Client: My target is bacterial isochorismatase (2,3-dihydro-2,3-dihydroxybenzoate synthetase): MALPKSVSYPMPTDLPENTVDWTIDPRRAVLLVHDMQEYFVRAFDRTADPLATVVPNIDTIRQSAYEAGIPVVYTAQPGDQDPAERALLTDFWGPGLADDPALTSVVAELAPREDDVQLTKWRYSAFIRTDLRERMHAWGRDQLVVTGVYAHIGCLSTALDGFMRDVQVFVVADGVADFSRREHTEALQYLAARCAAVVPAADAVRRLRTGALSVSG

My starting minibinder is: MREEVEAFLRRAAGEDPEAEFLLISFQRNPAYRGTPYNQALLRRVLVRNLGLSPEEAERVAEAFR

Structure prediction before any mutation:
């Protein structure tokens, strides 16, 4: 299955009602910028929603995280994956992206900083074949704020897997994008009903910023 | 600089999380003023906090781009 081309749709604004009353705590949170690589972003019309919204929103959220000293973690799929290691993903997606920086790089607007954690993405969940959970334990942080692509695949899988690892996951409704408005909306509905809190970018920014404002000895 | 809109956003930010978000987003990058999402959000924030008509809010948001 090839990635779609020139995807555009209005950003969903009617968010599902959350089943849980979790709130982002800047002392517990880790920000995930999930697979925002040129290869995956090329599925979209970059001048239209959802991508024209998602990139600025992720950039705004990550600046709030940086100001509050909150870890920012990137995932990125490697180029020229060995077929044996890529395994069943090939059956759905073919051989994957070429090992070309024009494809493998995170989009320039969201380029990782030197101190950001960069994890190699091997499966749909960011937890599989990475040390993400171990890093969260070492930081004493058990909340994951998920942004990036694609909402119903890697973002959803990461949230479900994180939930089963006792991580409170927050999926940023207007900080994720998908192949269609329907798939985006359906992913958010599943997430809010089963394994995550769905929050708008404005809430994520506000909550993360309180980590910068609440410094006292 | 679009000082009047920014001054409004600073006043509204204490009570309106979307106003706070816009202020931070615009300060992060002035080009974000023109995104469809932020334009729509700014129009909503203007209507909600200042009671502008949709047409007035559209003119103000457009001028702020």
């Amino acid at each position: 299955m090839a990635l779609p081309k020139s995807v555009s749709y209005p950003m969903p604004t009617d968010l599902p009602e959350n089943t849980v009353d979790w709130t982002i705590d800047p002392r517990r949170a880790v920000l995930l910028v999930h697979d925002m690589q040129e290869y995956f972003v090329r599925a979209f019309d970059r001048t239209a929603d959802p991508l024209a919204t998602v990139v600025p929103n992720i950039d705004t959220i990550r600046q709030s995280a940086y100001e509050a000293g909150i870890p920012v973690v990137y995932t990125a799929q490697p180029g020229d994956q060995d077929p044996a290691e890529r395994a069943l993903l090939t059956d759905f997606w073919g051989p994957g992206l070429a090992d070309d920086p024009a494809l493998t790089s995170v989009v320039a607007e969201l380029a990782p900083r030197e101190d950001d954690v960069q994890l190699t993405k091997w499966r749909y969940s960011a937890f599989i074949r990475t040390d993400l959970r171990e890093r969260m334990h070492a930081w004493g942080r058990d909340q994951l704020v998920v942004t990036g692509v694609y909402a119903h695949i890697g973002c959803l899988s990461t949230a479900l897997d994180g939930f089963m690892r006792d991580v409170q996951v927050f999926v940023v409704a207007d900080g994720v994008a998908d192949f269609s408005r329907r798939e985006h909306t359906e992913a958010l509905q599943y997430l809010a009903a089963r394994c995550a809190a769905v929050v708008p970018a404005a809430d994520a920014v506000r909550r993360l910023r309180t980590g910068a404002l609440s410094v006292s000895g | 600089m679009r000082e009047e809109v920014e001054a409004f956003l600073r006043r509204a930010a204490g009570e309106d999380p979307e106003a706070e978000f816009l202020l931070i987003s615009f300060q992060r990058n002035p080009a974000y003023r023109g995104t469809p999402y932020n334009q729509a959000l700014l129009r909503r924030v203007l209507v909600r906090n200042l009671g502008l008509s949709p047409e007035e809010a559209e003119r103000v948001a457009e001028a702020f781009r």

Where does it sit?

Consultant: On a mostly helical patch. Binder Phe21 and Ile24 lie against target Val205, Arg28 pairs with target Asp59, and Tyr37 reaches target Thr53 and Asp174. All structures and outcomes here are computed predictions, with no laboratory measurement behind them.

Client: Is Phe21→Ser + Arg28→Leu expected to increase affinity?

Consultant: No, a large decrease is expected. Phe21 rests on target Thr60, Ala201, Ala202 and Val205, and Arg28 supplies a salt bridge. With both replaced, no reliable bound arrangement emerges, and the blame cannot be divided.

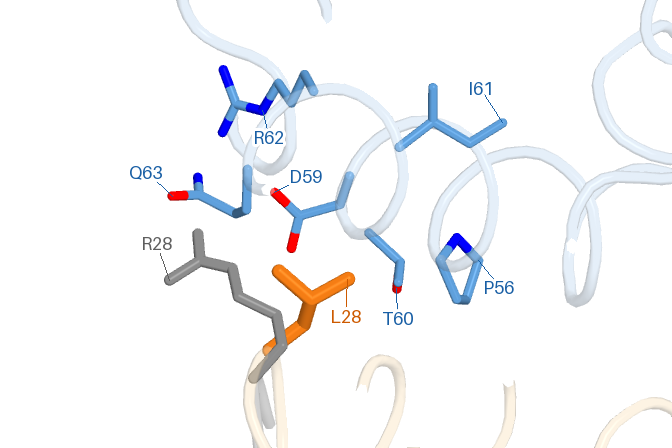
Arg28→Leu overlaid on the earlier pose near target Asp59 and Gln63, with the old side chain gray, the new orange and target residues blue. Only one of the repeated predictions is pictured each time, with dashes for its possible hydrogen bonds; the discussion ignores those that don't recur across predictions.

Client: Does predicted binding get worse or better with Arg28→Glu alone?

Consultant: Much worse, most likely. The binder again has no dependable placement, plausibly because an acid now faces target Asp59, turning attraction into repulsion.

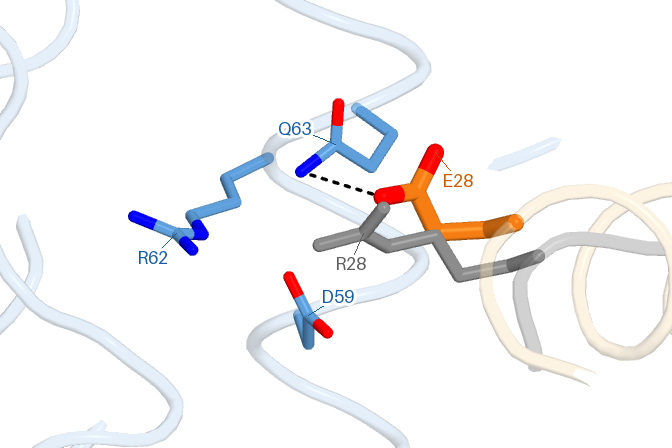
Arg28→Glu beside target Asp59, Arg62 and Gln63.

Client: Estimate whether Val45→Ala improves, impairs or maintains predicted binding.

Consultant: Likely maintains it. Neither side chain makes lasting contact with the target, so the starting design stays.

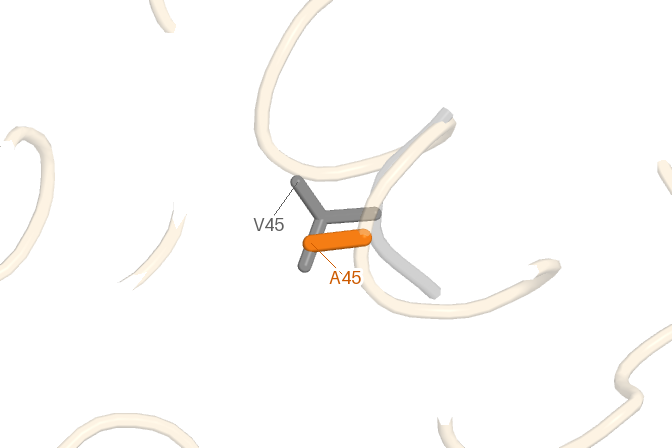
Val45→Ala, with no target residue near enough to draw.

Client: Is Tyr37→Ser predicted to raise affinity?

Consultant: Yes, an increase is expected, making this the best design so far. Serine gives up tyrosine's hydrogen bond to target Asp174, but stays against Thr53 and bonds to it through the binder's backbone. The smaller residue may let that backbone settle closer.

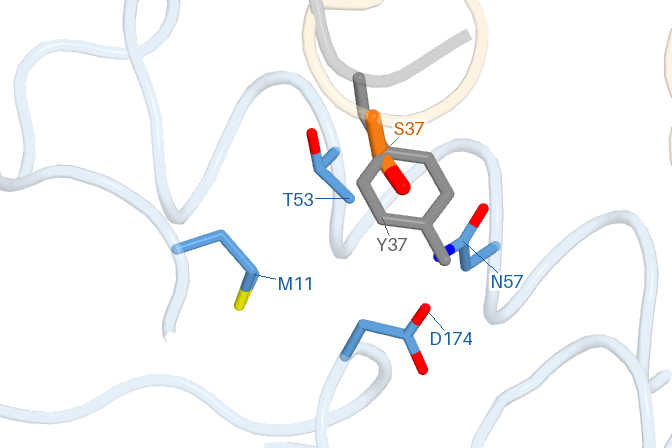
Tyr37→Ser with target Thr53 and Asp174.

Client: Is modelled binding worse or better on adding Pro17→Ile?

Consultant: Better, most likely, so it is carried forward. Proline only grazes target Ala202 and Arg206, whereas isoleucine nestles against both and Asp203. Binder Ala13 also gains a backbone hydrogen bond to Arg206. The larger nonpolar side chain probably covers this surface more fully.

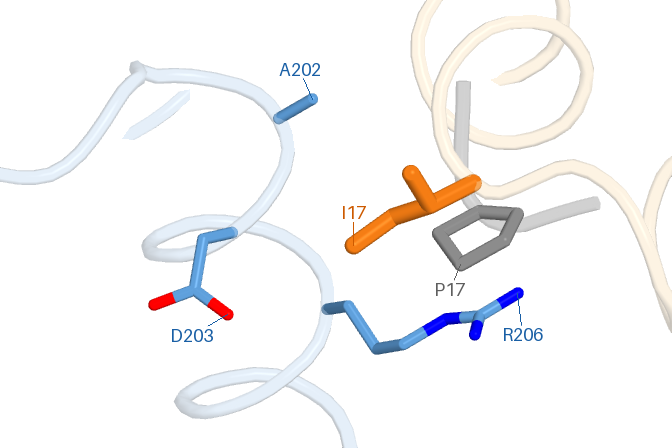
Pro17→Ile beside target Ala202, Asp203 and Arg206.

Client: What is your estimate for Ser25→Met + Tyr32→Glu?

Consultant: It is predicted to impair binding severely, with no convincing complex emerging. Ser25 only brushes target Thr60, but Tyr32 leans on Pro56 and hydrogen-bonds to Asp59. Glutamate could repel that aspartate, though methionine may also be responsible.

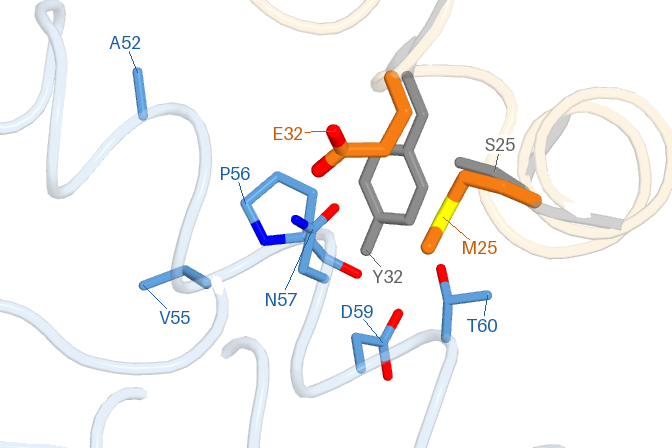
Ser25→Met + Tyr32→Glu overlaid on the earlier pose, near target Pro56, Asp59 and Thr60.

Client: Would you expect higher affinity from Glu20→Tyr + Arg28→His?

Consultant: No, I expect a steep drop. The pair removes salt bridges to target Arg206 and Asp59, and the binder's position becomes uncertain. Neither tyrosine nor a mostly neutral histidine replaces the lost charge, but their separate effects are unknown.

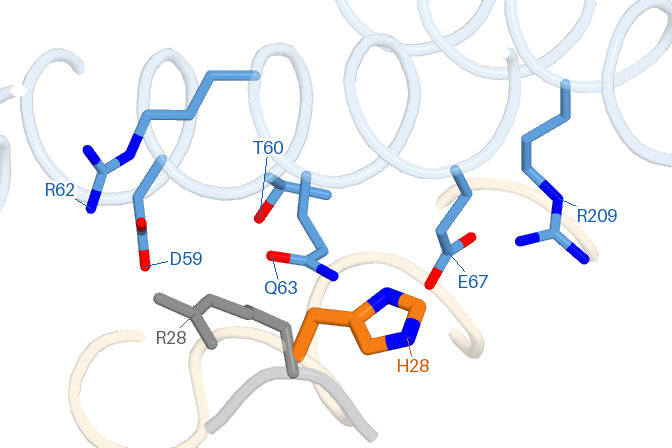
Arg28→His overlaid on the earlier pose, near target Asp59, Arg62 and Gln63.

Client: Does predicted binding get worse or better with the Asn38→Tyr variant?

Consultant: Most likely neither. Neither residue engages the target steadily. Binder Ser37 gains a hydrogen bond to target Thr53 while binder Thr35 leaves Pro56, and the mutation is not kept.

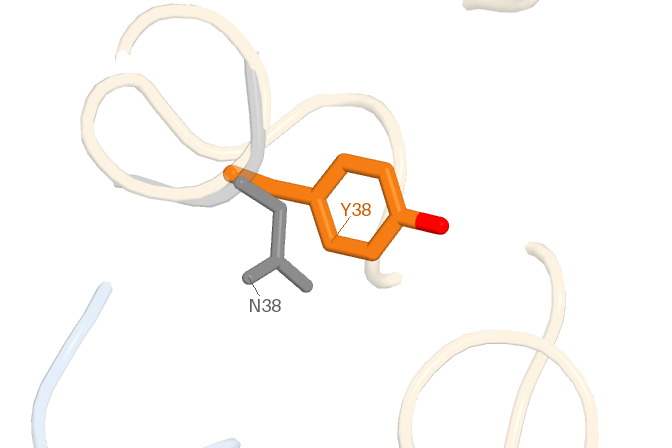
Asn38→Tyr, with no target residue within drawing range.

Client: How do you rate Ile24→Tyr + Ser25→Gln?

Consultant: It is predicted to improve binding, and both mutations join the best design so far. Tyr24 keeps isoleucine's contacts with target Val205 and Arg209, reaches Thr60, and hydrogen-bonds to Glu67 and the Ser64 backbone. Gln25, longer than serine, bonds to target Asn57, Thr60 and the Pro56 backbone. Either could account for the gain.

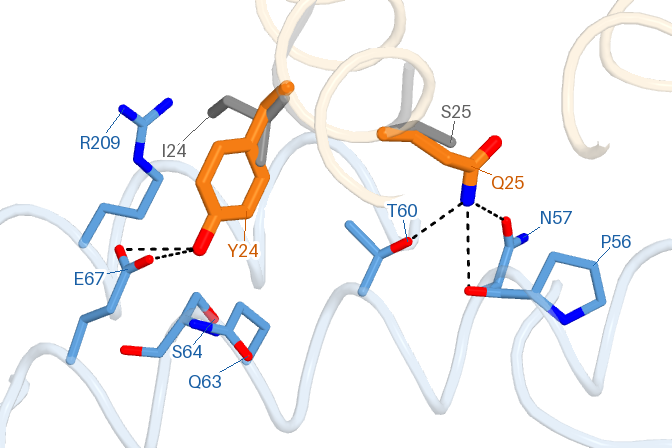
Ile24→Tyr + Ser25→Gln among target Pro56, Asn57, Thr60, Ser64 and Glu67.

Client: Is Ile17→Pro + Ser37→Tyr + Asn38→Tyr expected to increase affinity?

Consultant: No, a large decrease is expected. Tyr37 reaches target Asn57 and Asp174 but loses serine's hydrogen bonds to Asp49 and Thr53, and Tyr38 finds no steady partner. Pro17 retains just a faint touch on target Ala202, and binder Arg28 swaps Asp59 for Glu67. This trial cannot single out a cause.

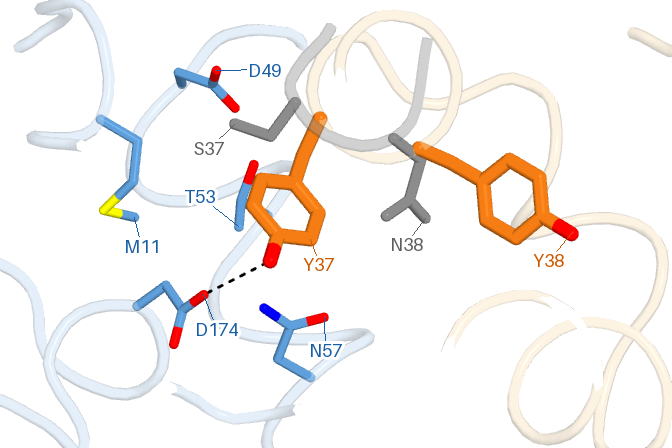
Ser37→Tyr + Asn38→Tyr near target Asp49, Thr53, Asn57 and Asp174.

Client: Is the prediction worse or better with only Ile17→Pro?

Consultant: Much worse, most likely. The contacts with target Ala202, Asp203 and Arg206 disappear, and binder Glu20 switches from Arg206 to Arg209. Proline alone could therefore explain the previous trial's loss.

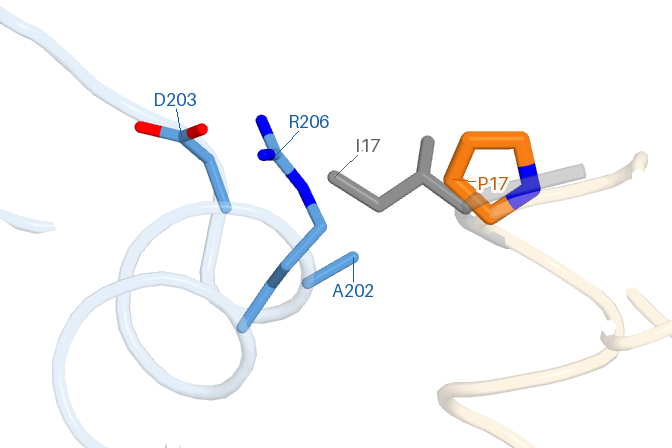
Ile17→Pro beside target Ala202, Asp203 and Arg206.

Client: Estimate the effect of Arg28→Glu in the best design so far.

Consultant: It is expected to impair binding greatly. The salt bridge to target Asp59 and hydrogen bond to Gln63 vanish, and glutamate sits near the like-charged Glu67. Although target Arg62 and Arg113 are close to Arg28, this spot appears to prefer a positive charge.

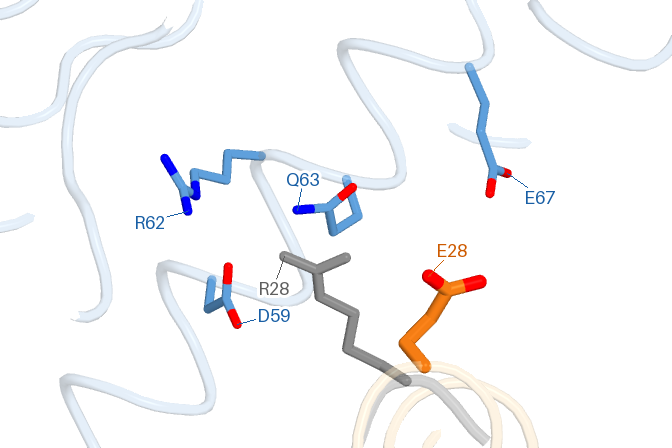
Arg28→Glu among target Asp59, Arg62, Gln63 and Glu67.

Client: Is affinity predicted to rise with Tyr24→Ile + Ser37→Tyr + Asn38→Tyr?

Consultant: Yes, an increase is expected, and all three are kept. Ile24 retains only target Arg209, but Tyr37 spreads across Met11, Thr13, Thr53 and Asp174, bonding to Asp174 and, through its own backbone, Asp49. Tyr38 now lies against target Thr53 and hydrogen-bonds to Asn57. Since serine earlier beat Tyr37, and Tyr38 alone made no difference, their value seems to depend on the surrounding residues.

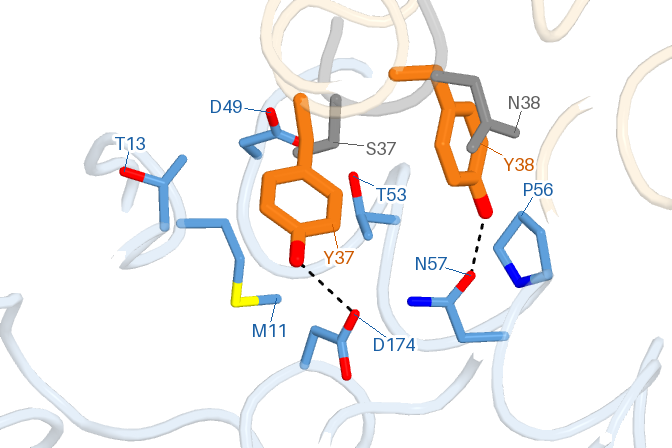
Ser37→Tyr + Asn38→Tyr among target Met11, Thr13, Thr53, Asn57 and Asp174.

Client: Does computed binding get worse or better with Arg28→Gln?

Consultant: Much worse, most likely. Glutamine preserves arginine's hydrogen bond to target Thr60 but cannot form the salt bridge to Asp59, and several other binder contacts slip. Polarity without the charge appears insufficient.

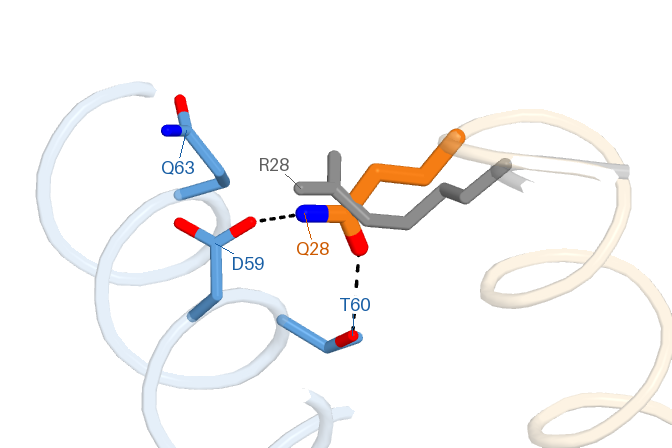
Arg28→Gln beside target Asp59, Thr60 and Gln63.

Client: And your estimate for Ile24→Val + Tyr37→Gln?

Consultant: It is predicted to impair binding heavily. The shorter valine loses target Arg209, glutamine holds none of tyrosine's contacts, and the binder shifts on the target. Both changes may contribute.

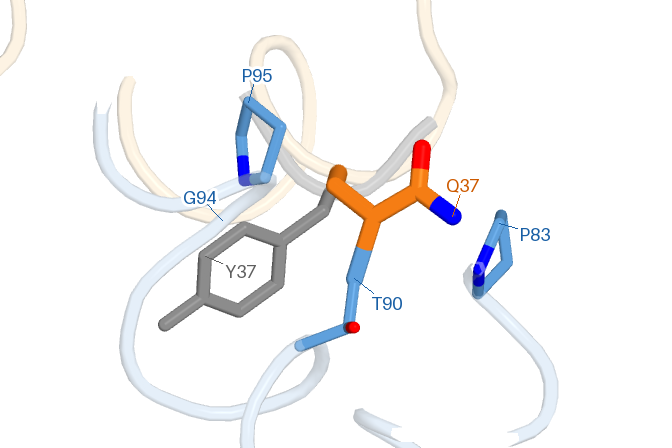
Tyr37→Gln with the old binder overlaid on the new pose, near target Pro83, Thr90, Gly94 and Pro95.

Client: Which design is best overall?

Consultant: The one carrying Pro17→Ile + Ser25→Gln + Asn38→Tyr, with Ile24 and Tyr37 restored. It is predicted to bind far better than the starting design, with a confidently modelled interface: MREEVEAFLRRAAGEDIEAEFLLIQFQRNPAYRGTPYYQALLRRVLVRNLGLSPEEAERVAEAFR

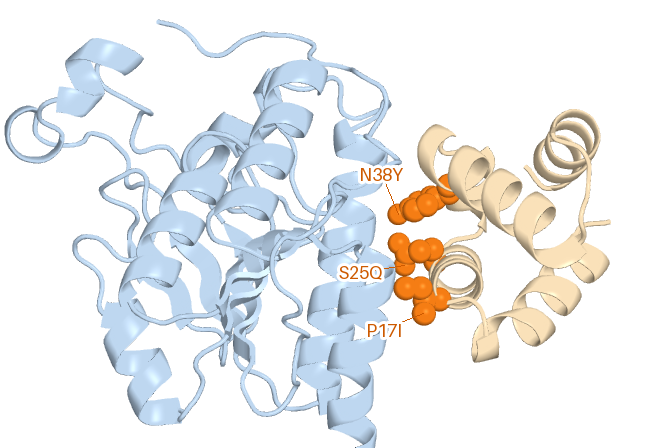
The final complex, with the target pale blue, the binder pale orange and side chains that differ from the start as orange spheres.

Client: So what does this target want from a binder?

Consultant: The predictions most clearly favor arginine at binder position 28, facing target Asp59, and a nonpolar residue such as isoleucine at 17, covering target Ala202, Asp203 and Arg206.

With less direct evidence, they favor Phe21 against target Ala201, Ala202 and Val205, an acid at 20 for Arg206, Tyr32 on Pro56, and Gln25 bonding to Asn57 and Thr60. Binder position 24 accepts isoleucine or tyrosine, depending on context. In the final design, tyrosines at 37 and 38 cover the region around target Thr53, though serine also serves at 37.

They disfavor proline at binder position 17 and acidic or neutral replacements for Arg28. Changing a residue away from the interface, as with Val45→Ala, is predicted to offer little.